Substitutions in an antibody Fv modelled against a Flavobacterium penicillinase repressor

The target is a penicillinase repressor from Flavobacterium, or possibly a single domain of it.

Target sequence: MKPIKTKVTPDQIMALEKLMEQLVDFKPTAISNKVVKSVLEDVADKIHVRYRKIIKSADLFNAKKTIGLELKYHEAASMHTFIQMSLPNIPKEEKAYNDLFKLSNDLHQKLI

The site combines a helical face running from Asp11 to Gln22, neighbouring helical residues Tyr51 and Ile55, a loop from Leu60 to Lys64, and a loop-to-helix stretch from Ile90 to Leu100. The binder is an antibody Fv.

Starting design: VH: EVQLVESGGGLIQPGGSLRLSCAASGLTFNWSYMSWVRQAPGKGLEWVSVINSYGNSAYADSVKGRFTISRDNSKNTLYLQMNSLRAEDTAVYYCARGSTALNSWGQGTLVTVSS VL: DIQMTQSPSSLSASVGDRVTITCQASQDIDNLLNWYQQKPGKAPKLLIYDASSLYTGVPSRFSGSGSGTDFTFTISSLQPEDIATYYCQQSLIAPYTFGQGTRLEIK

Backbone model:
Amino acid sequence: MKPIKTKVTPDQIMALEKLMEQLVDFKPTAISNKVVKSVLEDVADKIHVRYRKIIKSADLFNAKKTIGLELKYHEAASMHTFIQMSLPNIPKEEKAYNDLFKLSNDLHQKLI
Amino acid sequence: EVQLVESGGGLIQPGGSLRLSCAASGLTFNWSYMSWVRQAPGKGLEWVSVINSYGNSAYADSVKGRFTISRDNSKNTLYLQMNSLRAEDTAVYYCARGSTALNSWGQGTLVTVSS
Amino acid sequence: DIQMTQSPSSLSASVGDRVTITCQASQDIDNLLNWYQQKPGKAPKLLIYDASSLYTGVPSRFSGSGSGTDFTFTISSLQPEDIATYYCQQSLIAPYTFGQGTRLEIK
Repeated sequence: MKPIKTKVTPDQIMALEKLMEQLVDFKPTAISNKVVKSVLEDVADKIHVRYRKIIKSADLFNAKKTIGLELKYHEAASMHTFIQMSLPNIPKEEKAYNDLFKLSNDLHQKLI
Repeated sequence: EVQLVESGGGLIQPGGSLRLSCAASGLTFNWSYMSWVRQAPGKGLEWVSVINSYGNSAYADSVKGRFTISRDNSKNTLYLQMNSLRAEDTAVYYCARGSTALNSWGQGTLVTVSS
Repeated sequence: DIQMTQSPSSLSASVGDRVTITCQASQDIDNLLNWYQQKPGKAPKLLIYDASSLYTGVPSRFSGSGSGTDFTFTISSLQPEDIATYYCQQSLIAPYTFGQGTRLEIK
């Protein structure tokens, strides 16, 4: 499968890091959702590496900064699924909602 | 309804320190970015600092090294520690929800730095 | 740091007038610009974000336009309650600097 390549902003990395921390509270019962959780536990390491790098950067609060993120197809699909499940729990007034909504749309376009 | 209430302002001599607090309610504080903005009497708005939901921060050059923004998510409270205060720090200090769009504001607390 | 220059510094207009305030950024900020209203003795209030997006609950007589370095804020028909100082703010990169403000008065 061709890898999914996307560019994310520092604020999108912050929001993703926060979502990955919430994986411990995700208690799926269906096998398909257990697979999503298992995949994202590995993806969380990729996100954490970006997080550690950007918090030390002068670009942390620069909206033009982009960070490359390369995901295997199933990693991107699992990420898209978890973002979709999580968006209803984030107030639309918070910046993180818009950041994750935009990322979800970008992932969807690259998966279809 | 979002409510932001600042406290801790007052009169202080140059070189002194103050800690401002902002009690937040009606929002999901642990997802929020929070900011401080100040306004000297009769003057315009000046951005001071921002903190993201993880506690990473940025500062205006005029306060860098002297002011520290922080947050306690368990108490829904934002802080601004102000050290080595100068006369030019005299202002009303507002806390606000957001970073790139400040969509909720407190009523402000006055800090006066004077001999 | 990105400098934000508003003009005019102040203006007077009559109720019903169309009012225009401009904001110029010292470098390209795409559409990452906010407009705030501050009434005397009150905290500022967000009116417009991302240059042209109206914040929830803001009357439709307020609008914004522009991209790059030149931005415009418009009140289509001035109301008495619009007496305030108006500020632009860039939201591209910290420090998220404000313009100097425009004081609007009713004749």

Numbering is sequential along each chain. Binder residues are marked VH or VL, and unmarked residues belong to the target. All structures and outcomes here are computed predictions rather than measurements, and real binding may differ.

In the starting design, VH Trp31 and VH Tyr54 rest against the helical face, while VH Ser32 and VH Arg97 engage Glu94. CDR-L3 runs along the loop bearing Phe61, pairing backbone with backbone. Each variant is made from the running best and compared with it.

VL L32Y, in CDR-L1, leaves predicted binding essentially unchanged. The leucine only grazes Ala63, whereas the larger tyrosine packs against it. An alanine offers little surface to bury, which may be why the closer contact brings no benefit. The starting design remains the running best.

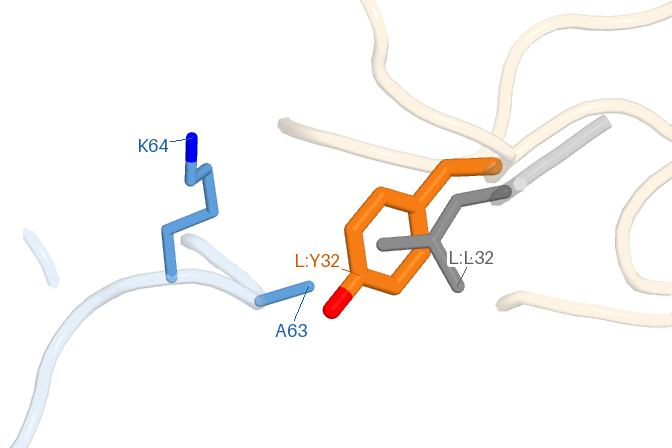
VL L32Y is shown with Ala63 and Lys64, with the old side chain gray, the new one orange and target residues blue, as in all close-ups. The close-ups each come from a single predicted structure, whose polar contacts are dashed; a bond that most other predictions lack is treated as absent in the text.

VH S99L, in CDR-H3, is predicted to destabilize the complex greatly. The serine scarcely reaches Lys95, while leucine lies against both Lys95 and Phe61, and VL Asp30 gains a salt bridge to Lys64. However, VH Asn52 loses its packing on Phe61, as does VH Thr100 on Lys95. The added bulk seems to displace its neighbours, and the substitution is dropped.

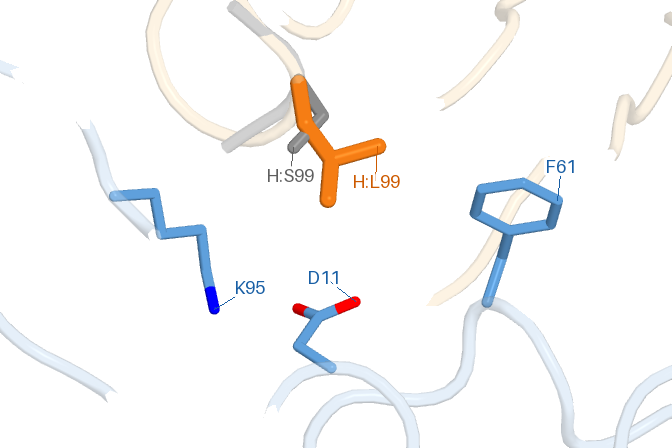
VH S99L is shown with Asp11, Phe61 and Lys95.

With VH S99G at the same position, the modelled interface improves. Glycine makes no lasting target contact, VH Tyr54 loses its hydrogen bond to the Glu17 backbone, and VL Ala94 stops packing on Phe61, so the contacts do not explain the gain. Together with the leucine result, it suggests that the loop benefits from room or backbone freedom here. This variant becomes the running best.

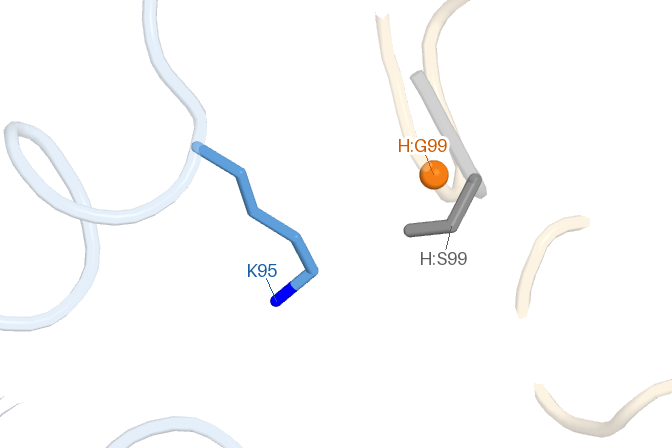
VH S99G is shown with Lys95.

VH S57I, in CDR-H2, gives a predicted loss. Serine and isoleucine both only skim Phe61. Around that ring, VH Asn56 and VL Ala94 gain packing while VH Asn52 loses it. The β-branched side chain may shift the loop without adding useful contact of its own, and serine is retained.

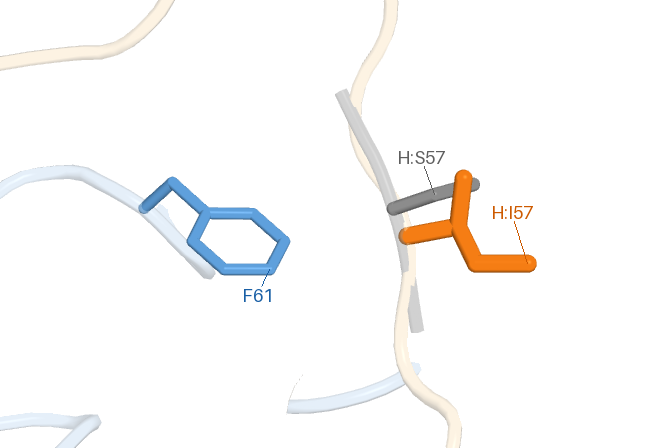
VH S57I is shown with Phe61.

Predicted binding is much weaker with VL L92K, in CDR-L3. Like leucine, the lysine forms a backbone hydrogen bond with Ala63 and packs against Lys64, but it also places a positive charge beside that target lysine. Repulsion is the likely cost, which renewed packing of VL Ala94 on Phe61 does not offset. Leucine stays.

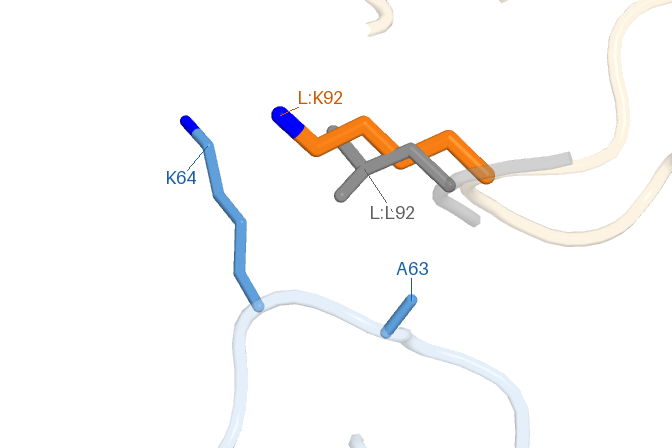
VL L92K is shown with Ala63 and Lys64.

VH W31Y, in CDR-H1, is predicted to diminish binding sharply. Tryptophan sits against Lys18, Ile90 and Ala96, bridging separate parts of the site. With tyrosine, the Fv cannot be placed reliably on the target, so its new contacts are unknown. The smaller, more polar phenol probably cannot stand in for the broad indole, and the variant is set aside.

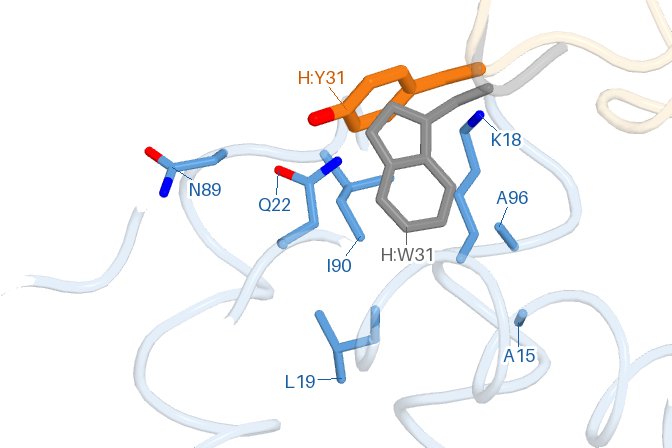
VH W31Y, laid onto the earlier design's pose, is shown with Ala15, Lys18, Leu19, Ile90 and Ala96.

The modelled interface deteriorates markedly with VL A94H, in CDR-L3. Alanine forms a backbone-to-backbone hydrogen bond with Phe61, whereas histidine packs on that residue without the bond. A larger side chain plausibly holds the backbones apart, so alanine is kept.

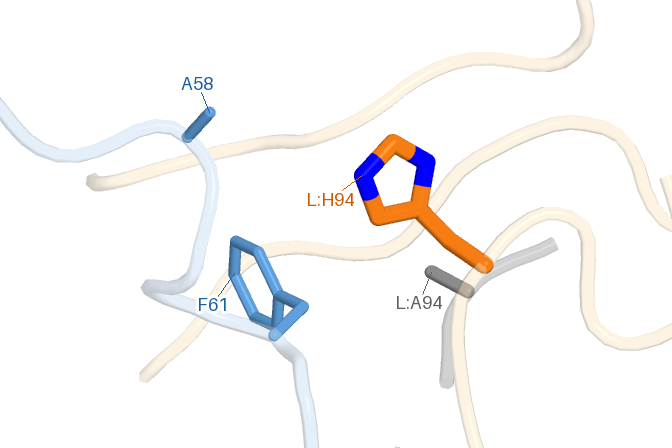
VL A94H is shown with the target's Ala58 and Phe61.

VL Y96L, further along CDR-L3, produces a large predicted loss. In the running best the tyrosine only brushes Phe61, and leucine has no persistent contact with the target. So small a change in contact does not account for the size of the effect. Tyrosine remains.

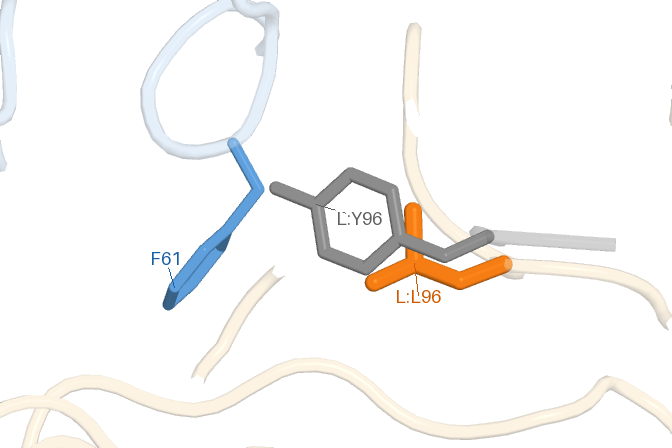
VL Y96L is shown with Phe61.

VH Y54F, in CDR-H2, is predicted to stabilize the complex. Removing the hydroxyl gives up hydrogen bonds to Glu21 and the Lys18 backbone, but the ring still lies against Met14, Glu17, Lys18, Glu21 and Tyr51, and VL Ala94 regains its packing on Phe61. Charged side chains have nonpolar stems that can cradle a ring, and the hydroxyl's bonds may not have repaid the cost of taking it out of water. The substitution joins VH S99G in the running best.

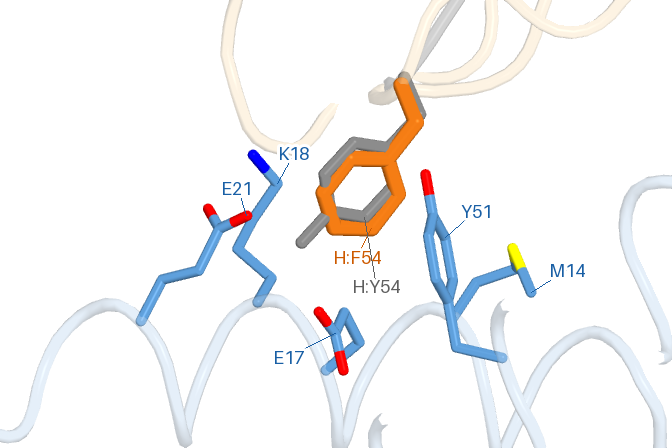
VH Y54F is shown with Met14, Glu17, Lys18, Glu21 and Tyr51.

With VH S32R, in CDR-H1, predicted binding is far weaker. Serine hydrogen-bonds to Glu94, while the arginine variant yields no trustworthy arrangement of the complex. Although its charge complements glutamate, arginine may be too long for a space that suits a short hydrogen-bond donor. It is not carried forward.

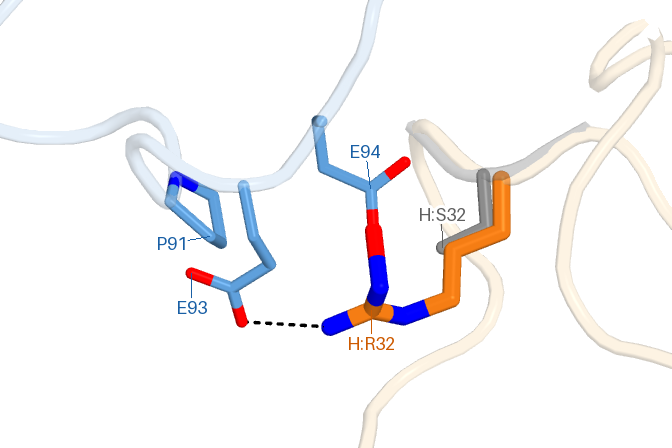
VH S32R is shown with Pro91, Glu93 and Glu94.

VH T28P, also in CDR-H1, makes no appreciable difference to predicted binding. Proline keeps the threonine's packing on Pro91 and also reaches Glu94. The position appears to accept either compact side chain, and the running best keeps threonine.

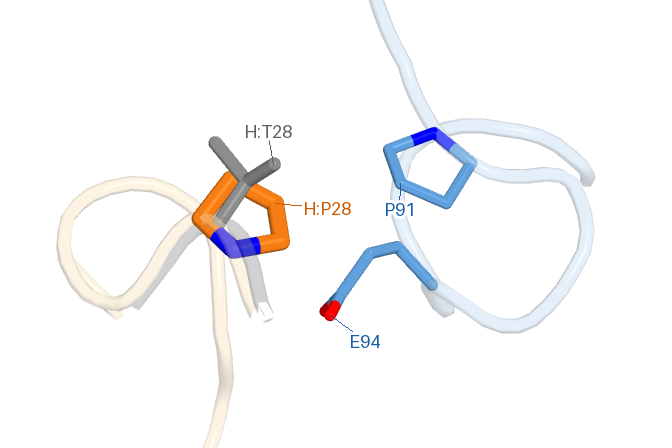
VH T28P is shown with Pro91 and Glu94.

VH S53R, in CDR-H2, is predicted to destabilize the complex severely. Serine makes only glancing contact with Lys18, whereas arginine packs against it, and VH Tyr33 gains contact with Phe61. Bringing a positive side chain up to a lysine probably costs more than this packing returns. The variant is discarded.

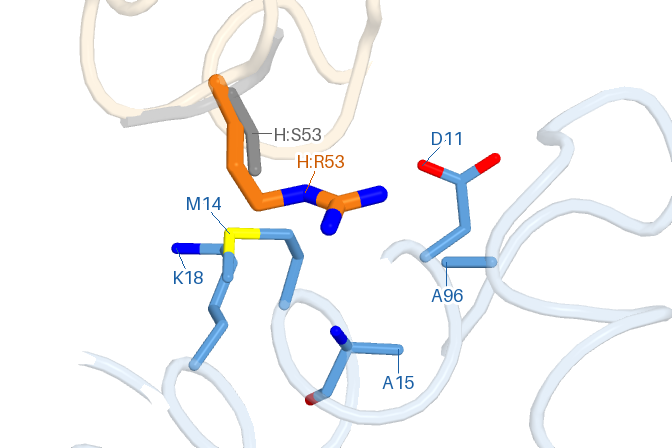
VH S53R is shown with Asp11, Met14, Ala15, Lys18 and Ala96.

A large predicted loss follows VL D30N, in CDR-L1. The aspartate sits just within reach of Lys64, while asparagine holds no regular contact, and VL Ala94 loses its packing on Phehyl-bearing Phe61. Because aspartate and asparagine are similar in size, the result suggests that the negative charge attracts Lys64 even without close contact. Aspartate is retained.

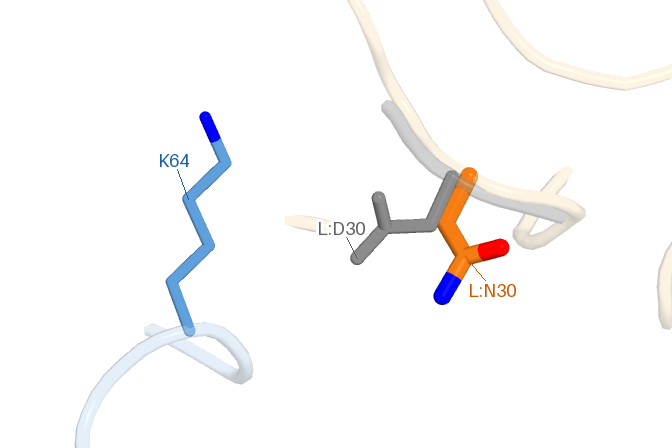
VL D30N is shown with Lys64.

VH S53Y, in CDR-H2, is predicted to boost binding. Where serine hardly meets Lys18, tyrosine packs on Met14 and Lys18 and hydrogen-bonds to the backbone of Met14 and Ala15. VH Tyr33 gains packing on Phe61 as VH Asn52 loses it. A neutral ring seems able to cover this part of the helix without the charge penalty inferred for arginine. The variant becomes the running best.

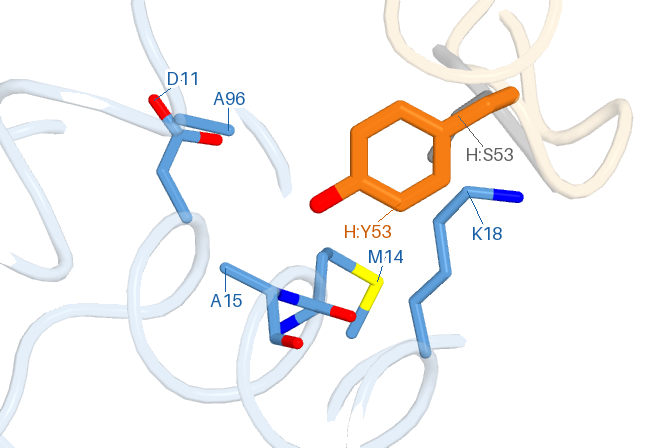
VH S53Y is shown with Asp11, Met14, Ala15, Lys18 and Ala96.

Predicted binding holds about level with VL Y96I, in CDR-L3. In this background the tyrosine hydrogen-bonds to the Phe61 backbone, and isoleucine makes no sustained contact, so that bond appears dispensable. The contacts do not explain why leucine fared so much worse; both the side-chain shape and the surrounding design differ. The running best keeps tyrosine.

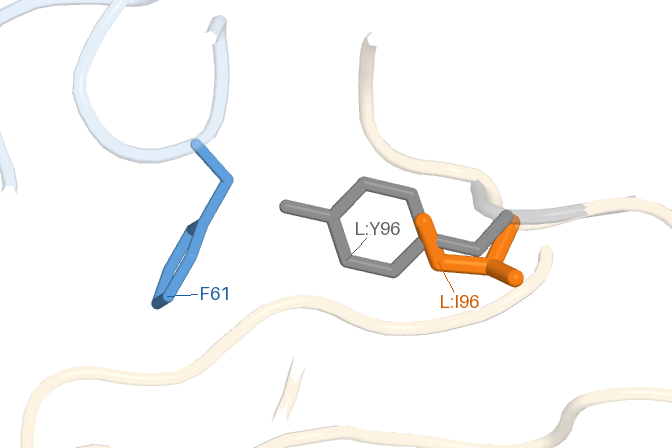
VL Y96I is shown with Phe61.

With VH Y53G, the modelled interface deteriorates. Glycine gives up the packing on Met14 and Lys18 and the hydrogen bonds to the helix backbone, and VH Tyr33 no longer rests on Phe61. This supports a direct contribution from the tyrosine side chain at VH position 53, which is kept.

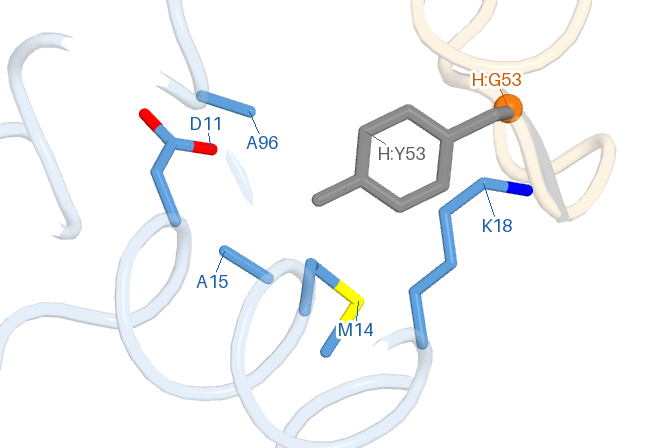
VH Y53G is shown with Asp11, Met14, Ala15, Lys18 and Ala96.

VH S57L, in CDR-H2, is predicted to be roughly neutral. Leucine, like serine, stays at the fringe of Phe61, while VH Tyr33 trades its packing on Phe61 for Lys95. Neither hydrophobic residue tried here gains a hold on the target, and the earlier loss with isoleucine may reflect its branching or the different background. Serine stays.

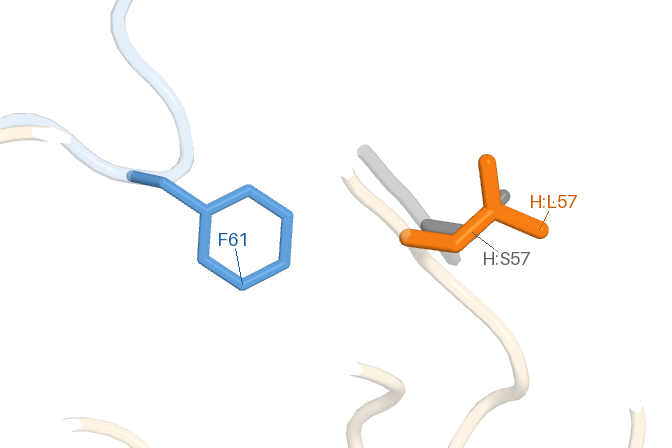
VH S57L is shown with Phe61.

The best design overall carries VH S53Y, VH Y54F and VH S99G, with VL unchanged. Its predicted binding is much stronger than that of the starting design, and its interface is modelled with confidence.

Final design: VH: EVQLVESGGGLIQPGGSLRLSCAASGLTFNWSYMSWVRQAPGKGLEWVSVINYFGNSAYADSVKGRFTISRDNSKNTLYLQMNSLRAEDTAVYYCARGGTALNSWGQGTLVTVSS VL: DIQMTQSPSSLSASVGDRVTITCQASQDIDNLLNWYQQKPGKAPKLLIYDASSLYTGVPSRFSGSGSGTDFTFTISSLQPEDIATYYCQQSLIAPYTFGQGTRLEIK

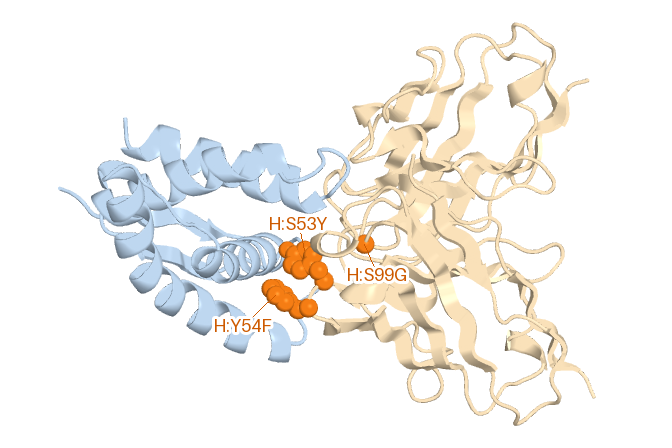
The whole final complex is shown with the target pale blue, the binder pale orange and the side chains that differ from the start as orange spheres.

Against this target, the predictions favor aromatic side chains on the helical face around Met14 and Lys18. Tryptophan at VH 31 links that helix to Ile90 and Ala96, tyrosine at VH 53 combines packing with hydrogen bonds to the target backbone, and phenylalanine at VH 54 does better than tyrosine. Polar contacts flank these rings, with VH Tyr33 bonding to Asp11, VH Ser32 and VH Arg97 to Glu94, and VH Asn103 to the Glu93 backbone.

Along the Phe61 loop, the predictions favor intact backbone pairing with CDR-L3, a small residue at VL 94, and uncharged leucine at VL 92 with acidic aspartate at VL 30 near Lys64. Glycine is the best of the residues tried at VH 99. The substitutions at VH 28, VH 57 and VL 32 offer no predicted gain, and tyrosine is the cautious choice at VL 96, where replacements behave inconsistently. The changes to avoid are positive charge beside Lys18 or Lys64, a smaller ring at VH 31, and bulk at VH 32, VH 99 or VL 94, even where it appears to add contact.